# Side-chain chemistry at a minibinder interface with YedF

A surface that mixes hydrophobic side chains with amides and carboxylates poses a double problem: a binder must cover the nonpolar groups while compensating any polar groups it separates from water. The largely helical site examined here, on the bacterial sulfurtransferase-like selenium metabolism protein YedF, was such a surface. All structures and binding outcomes below were predicted, and none was measured.

Target sequence: MNAKTMSAQGPTLLIRANCIGRGDDELGLNLMMNFIFHLTKAETVPETIILMNSGVTLASEGSEVLDELRELERRGTSVLVCGTCLNFFNIKDQLKAGHVSNMGEIATTLLDASKVITV

Starting minibinder, 67 residues: NSRRRRRDYLRLYRKMERRKRRLRERVLREARRSGGGDAEAARRELERYERIYRAFFEEIFRALRRD

Computed backbone of the complex, before any changes:
Amino acid sequence: MNAKTMSAQGPTLLIRANCIGRGDDELGLNLMMNFIFHLTKAETVPETIILMNSGVTLASEGSEVLDELRELERRGTSVLVCGTCLNFFNIKDQLKAGHVSNMGEIATTLLDASKVITV
Amino acid sequence: NSRRRRRDYLRLYRKMERRKRRLRERVLREARRSGGGDAEAARRELERYERIYRAFFEEIFRALRRD
């Protein structure tokens, strides 16, 4: 009998803002930039990155992490960007990485993920 | 590949340095518009930003020295 050998699905990262944590906004913005930079240095990549709220600006024109997100996509990461959020900020036409998603797809993605990390 | 890694860290440093410069310019500009009435708050904010960016720059330079 063959035991089914499956590589573990990479984690899904839920990024809920353009910064990490509360306390100091400028520190939090730089923590996010450095976190995403270091994701590109890891041997493996996330299966999925979900961007919500102000986190959608990370994938949009002017973002200092566009190259990093595109590198992660090139290496197989799916980047889902909340469409309602893009509309709220009026930047849907400025999306430069990932693809526009919706809450149904986002909810299903989170429920189906083997591991979710909230950032 | 240490050359790509070094290049990437230097690019990160340059992005953060430019961001720090723009932020400092904004703080100084806003302080001038308020007539200089809150110079102490502007000074504190600039010092806070210096501490934040120095911490990240030190980590970058540490990483570059390992190579």

The binder's first helix ran past target K41, F37, M33 and E64, while its second lay against target D24, E26, L27, N30, L31 and N34. Each variant was made by mutating the incumbent, the best binder design up to that point.

## 1. L12V/K15N/F56Y

Binder L12 initially rested on target M33 and F37, K15 engaged target E64 and E68, and F56 lay against target L27, N30, L31 and N34. According to the model, L12V/K15N/F56Y likely diminished binding severely, and the starting design was retained. No reliable pose emerged. Reduced hydrophobic bulk, a lost charge or a buried hydroxyl could each have contributed.

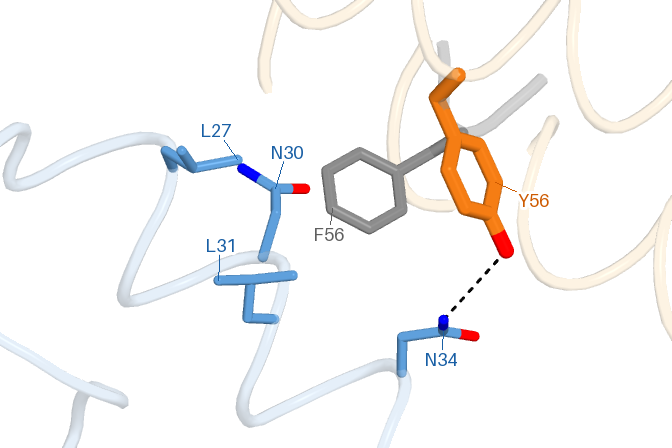
Binder F56Y beside target L27, N30, L31 and N34, with the old side chain gray, the new one orange and target residues blue. The close-ups each come from a single predicted structure, whose polar contacts are dashed; the text follows the consensus of the predictions, so the two can differ.

## 2. M16F/A31L/A39L

Binder M16 touched target N30 and M33, whereas neither alanine made persistent contact with YedF. The prediction classed M16F/A31L/A39L as affinity-enhancing, and all three mutations were carried forward.

F16 kept the methionine's contacts and also reached target N34, while both leucines remained off the interface. Binder R19 gave up its salt bridge to target E26, met M33, and formed hydrogen bonds to N30 and the L29 backbone. The broad ring plausibly covered the target helix better, although its effect was not isolated.

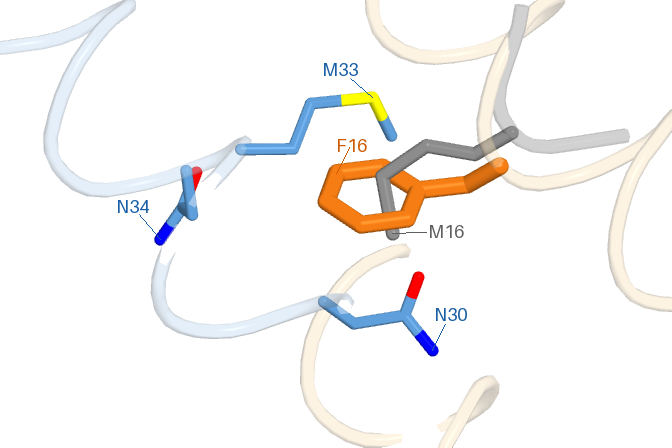
Binder M16F with target N30, M33 and N34.

## 3. R19S/Y53H/F56Y

Besides those contacts, binder R19 now paired with target E64. Binder Y53 hydrogen-bonded to target E26 and N30, and F56 covered the patch around target L27 and L31. R19S/Y53H/F56Y was predicted to perform far worse against the target than the incumbent.

S19 and H53 bonded only to target N30, Y56 touched only target N34, and binder E59 lost hydrogen bonds to target N34 and H38. Uncovering the leucines and losing arginine's reach were both plausible costs.

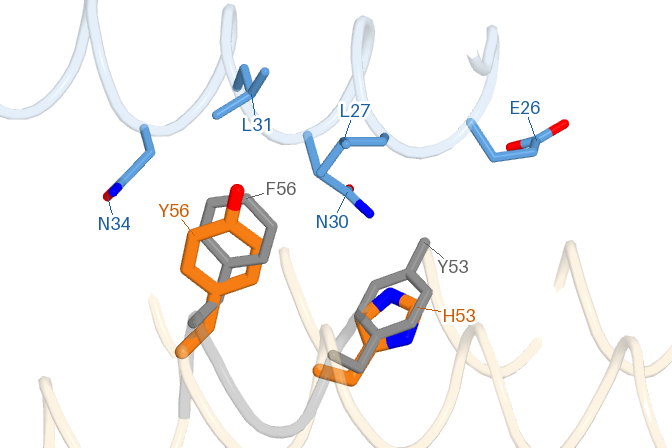
Binder F56Y and Y53H with target E26, L27, N30, L31 and N34.

## 4. L23M/Y53M/E59D

Binder L23 leaned on target E26, Y53 bonded to target E26 and N30, and E59 to target N34 and H38. The L23M/Y53M/E59D variant was computed to bind much less strongly than the incumbent.

M23 still touched target E26, but M53 met target N30 without hydrogen bonding, and D59 had no lasting partner. Aspartate was probably too short to replace glutamate, compounding the polar losses at position 53.

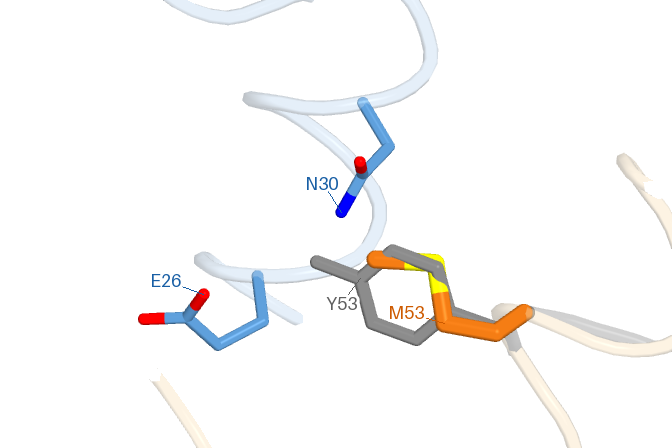
Binder Y53M with target E26 and N30.

## 5. K15F/Y53K

Binder K15 lay along target M33 and E64, bonding to the E64 backbone and pairing with E68, while binder Y53 spanned target E26 and N30. Introduced into the incumbent, K15F/Y53K greatly loosened predicted binding. The binder could not be placed with confidence, but phenylalanine lacked the ammonium group behind lysine's polar contacts, a possible cause.

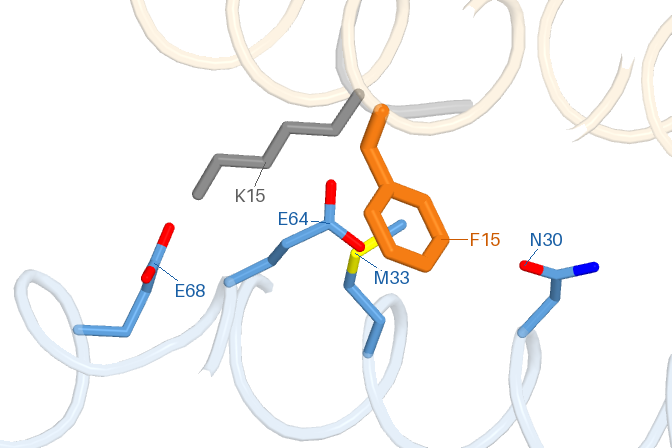
Binder K15F, overlaid on the incumbent's pose, with target N30, M33, E64 and E68.

## 6. Y53K/F56K

Together, the rings of binder Y53 and F56 covered target E26, L27, N30, L31 and N34. The central finding for Y53K/F56K was a greatly weakened modelled interaction, with no dependable pose. Despite the nearby carboxylates, charged and flexible lysines were presumably poor replacements for rings over a partly hydrophobic surface.

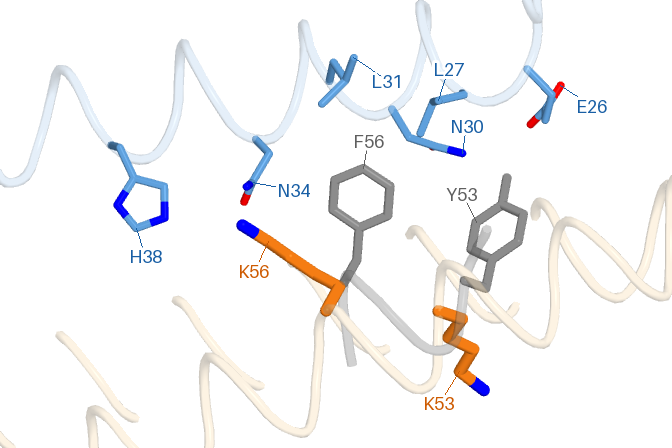
Binder F56K and Y53K, overlaid on the incumbent's pose, with target E26, L27, N30, L31, N34 and H38.

## 7. L12V/K15Y

Binder L12 sat against target M33 and F37, one helical turn from the lysine that engaged target E64 and E68. The model indicated that L12V/K15Y likely reduced binding sharply. The bound geometry remained uncertain, so valine's shorter reach and the loss of lysine's charge were only candidate explanations.

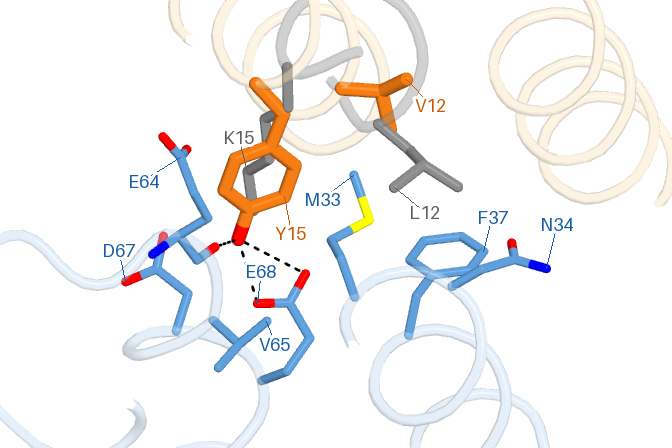
Binder K15Y and L12V with target M33, N34, F37, E64, V65, D67 and E68.

## 8. D8N/Y9F/R19M

Binder D8 formed a salt bridge with target K41, Y9 contacted target F37 and H38, and R19 linked target L29, N30, M33 and E64. D8N/Y9F/R19M was predicted to be strongly affinity-reducing and yielded no trustworthy complex. The mutations roughly conserved size while removing charges or a hydroxyl, suggesting that shape alone was insufficient somewhere among these positions.

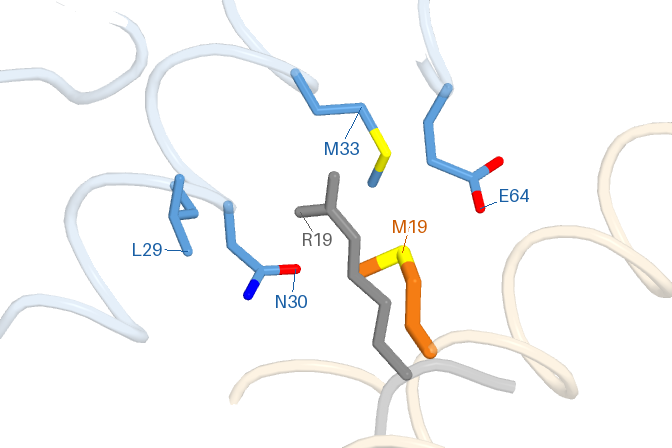
Binder R19M with target L29, N30, M33 and E64.

## 9. L12E/Y49E/Y53N

Binder L12 covered target M33 and F37, and both tyrosines touched target E26, with Y53 also reaching target N30. In the calculation, L12E/Y49E/Y53N fared far worse than the incumbent, and no pose was convincing. One new carboxylate would have faced a nonpolar patch and the other an acidic one, both probably unfavorable.

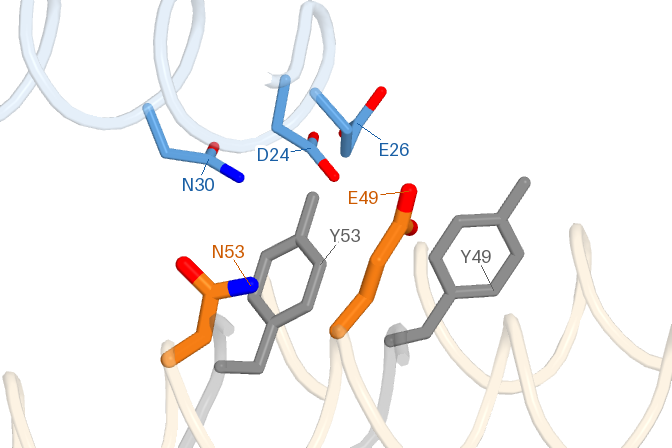
Binder Y53N and Y49E, overlaid on the incumbent's pose, with target D24, E26 and N30.

## 10. Y9I/I52M/Y53W

Binder Y9 met target F37 and H38, I52 rested on target E26 and L27, and Y53 bonded to target E26 and N30. The Y9I/I52M/Y53W variant was expected to bind less strongly than the incumbent.

M52 preserved the isoleucine's contacts, but I9 only grazed target F37, and W53 lay on target N30 without hydrogen bonds. These losses apparently outweighed new polar contacts from binder R26 and Y49 to target E26 and D24, respectively.

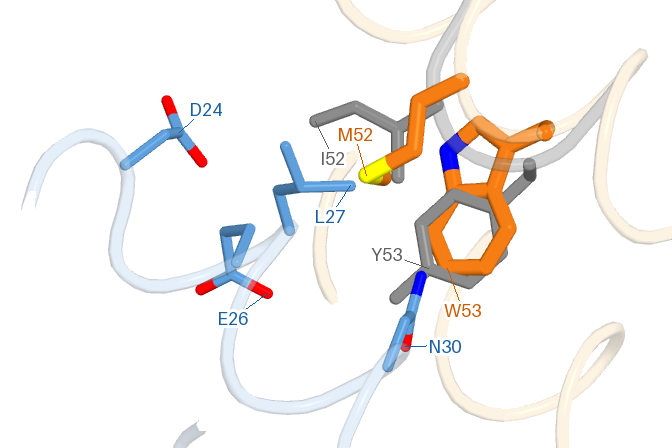
Binder I52M and Y53W with target D24, E26, L27 and N30.

## 11. F16M/R26E/Y53F

Binder F16 covered target N30, M33 and N34, binder R26 had no stable target partner, and Y53 bonded to target E26 and N30. Built into the incumbent, F16M/R26E/Y53F loosened modelled binding.

M16 touched only target N30, the new glutamate made no lasting contact, and F53 retained its packing without hydrogen bonds. Binder K15 also lost packing, and R19 released the backbone of target L29. Thinner coverage around target M33 may have contributed.

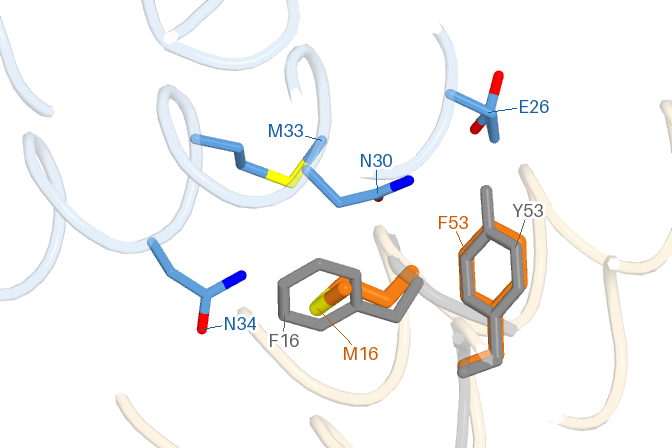
Binder F16M and Y53F with target E26, N30, M33 and N34.

## 12. F16Y/Y53F

This pair added a hydroxyl to binder F16, over target N30, M33 and N34, and removed the one through which Y53 bonded to target E26 and N30. Overall, F16Y/Y53F left the predicted interaction about the same and was not adopted.

Y16 hydrogen-bonded to target N34, while F53 simply rested on target N30. Either the hydroxyl at position 53 was dispensable or the new bond offset its loss.

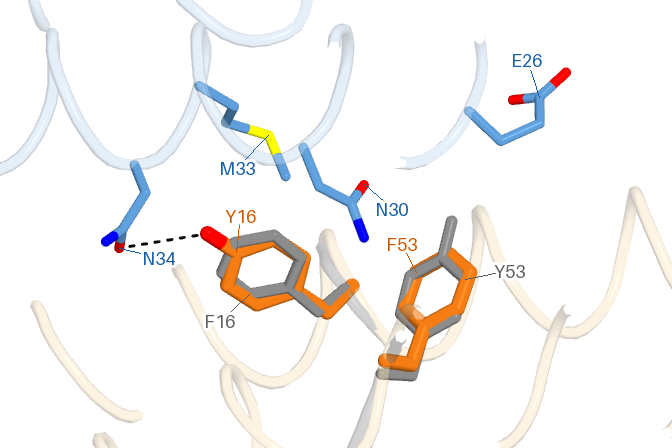
Binder F16Y and Y53F with target E26, N30, M33 and N34.

## 13. R5N/Y53H

Binder R5 had no consistent contact with YedF, whereas Y53 both touched and bonded to target E26 and N30. By the model's account, R5N/Y53H likely enhanced binding, and this variant became the incumbent.

N5 hydrogen-bonded to target K41, H53 kept the bond to target N30, and binder R11 gained a salt bridge to target D67. Replacing a positive charge near target K41 with a hydrogen-bond acceptor may have helped. Y53H had also appeared in the much poorer variant 3, and neither mutation could be credited alone.

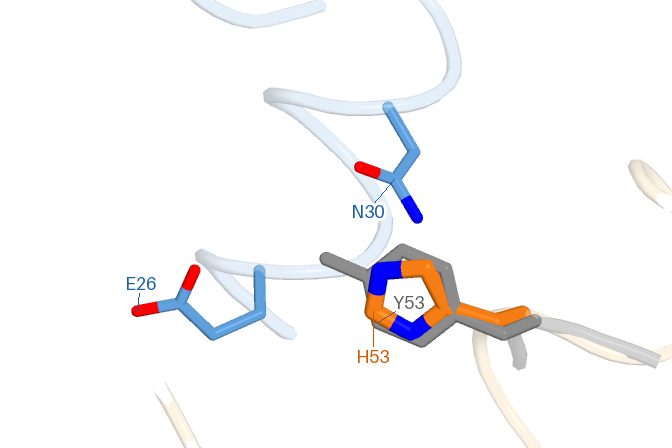
Binder Y53H with target E26 and N30.

## 14. L12V/R19D

In the new incumbent, binder L12 touched target F37, and R19 engaged target L29, N30, M33 and E64. L12V/R19D was computed to be severely affinity-reducing, with no well-defined pose. Aspartate would probably have fallen short of arginine's partners and repelled target E64. However, every variant containing L12V had fared very poorly, so valine also remained suspect.

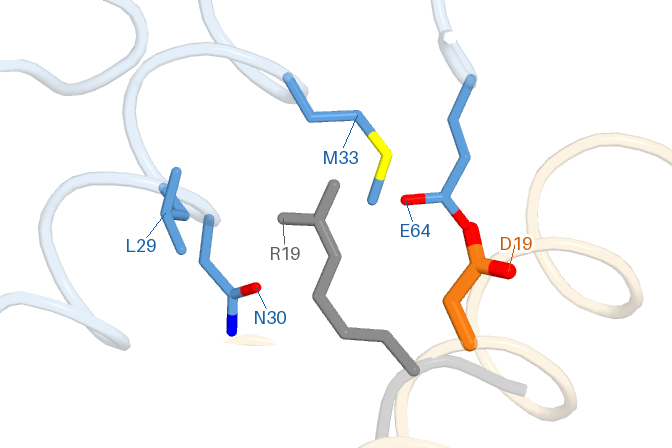
Binder R19D, overlaid on the incumbent's pose, with target L29, N30, M33 and E64.

## 15. N1S/R21A

Neither binder N1, in the terminal loop, nor R21, in the first helix, held a steady contact with YedF. N1S/R21A was predicted to perform on par with the incumbent, which was kept. The replacements likewise stayed off the target, consistent with that result, although binder R22 gained a salt bridge to target E64.

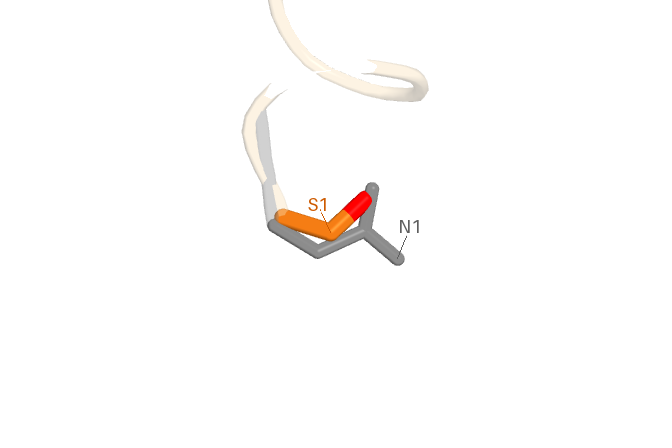
Binder N1S, with no target residue near enough to be drawn.

## 16. L12N/E59Q

Binder L12 abutted target F37, and E59 hydrogen-bonded to target N34 and H38. The L12N/E59Q variant was modelled as binding far less strongly than the incumbent.

N12 still touched target F37 and added a bond to N34, but Q59 lost target H38, and binder R19 lost its bonds to target L29 and N30. The added bond apparently could not repay a less hydrophobic position 12 and a disrupted polar network.

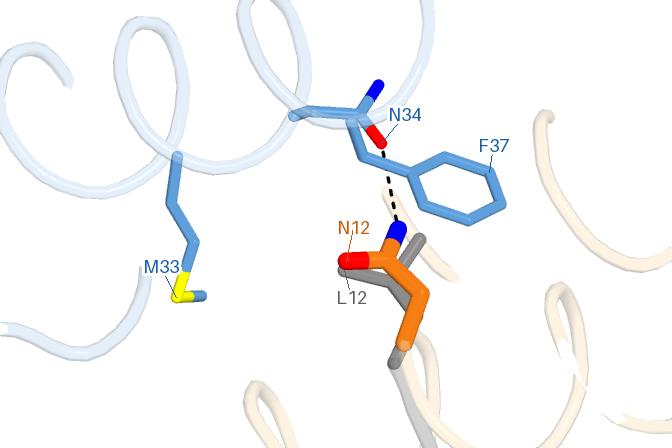
Binder L12N with target M33, N34 and F37.

## The resulting design and the site's preferences

The best design carried R5N/M16F/A31L/A39L/Y53H, accumulated from variants 2 and 13. It was predicted to bind far better than the starting design, through a confidently modelled interface.

Final sequence: NSRRNRRDYLRLYRKFERRKRRLRERVLRELRRSGGGDLEAARRELERYERIHRAFFEEIFRALRRD

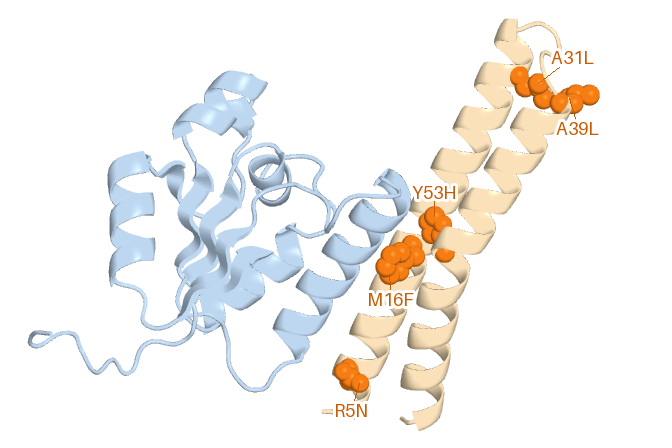
The final complex, with the target pale blue, the binder pale orange and side chains that differ from the start as orange spheres.

Because mutations were always combined, preferences at individual positions remained inferences. The predictions favored a hydrophobic center, with binder Y9 and L12 on target F37, an aromatic residue at 16 over target N30, M33 and N34, and F56 against target L27 and L31. Around it they favored long charged side chains: binder K15 toward target E64 and E68, R19 toward target L29, N30 and E64, and E59 toward target N34 and H38. Binder N5 and D8 complemented target K41. Position 53 accommodated histidine, tyrosine or, alongside Y16, phenylalanine against target N30.

The predictions disfavored combinations that made binder L12 shorter or polar, removed the positive charge at 15 or 19, shortened or neutralized E59, or placed a hydroxyl or charge at 56.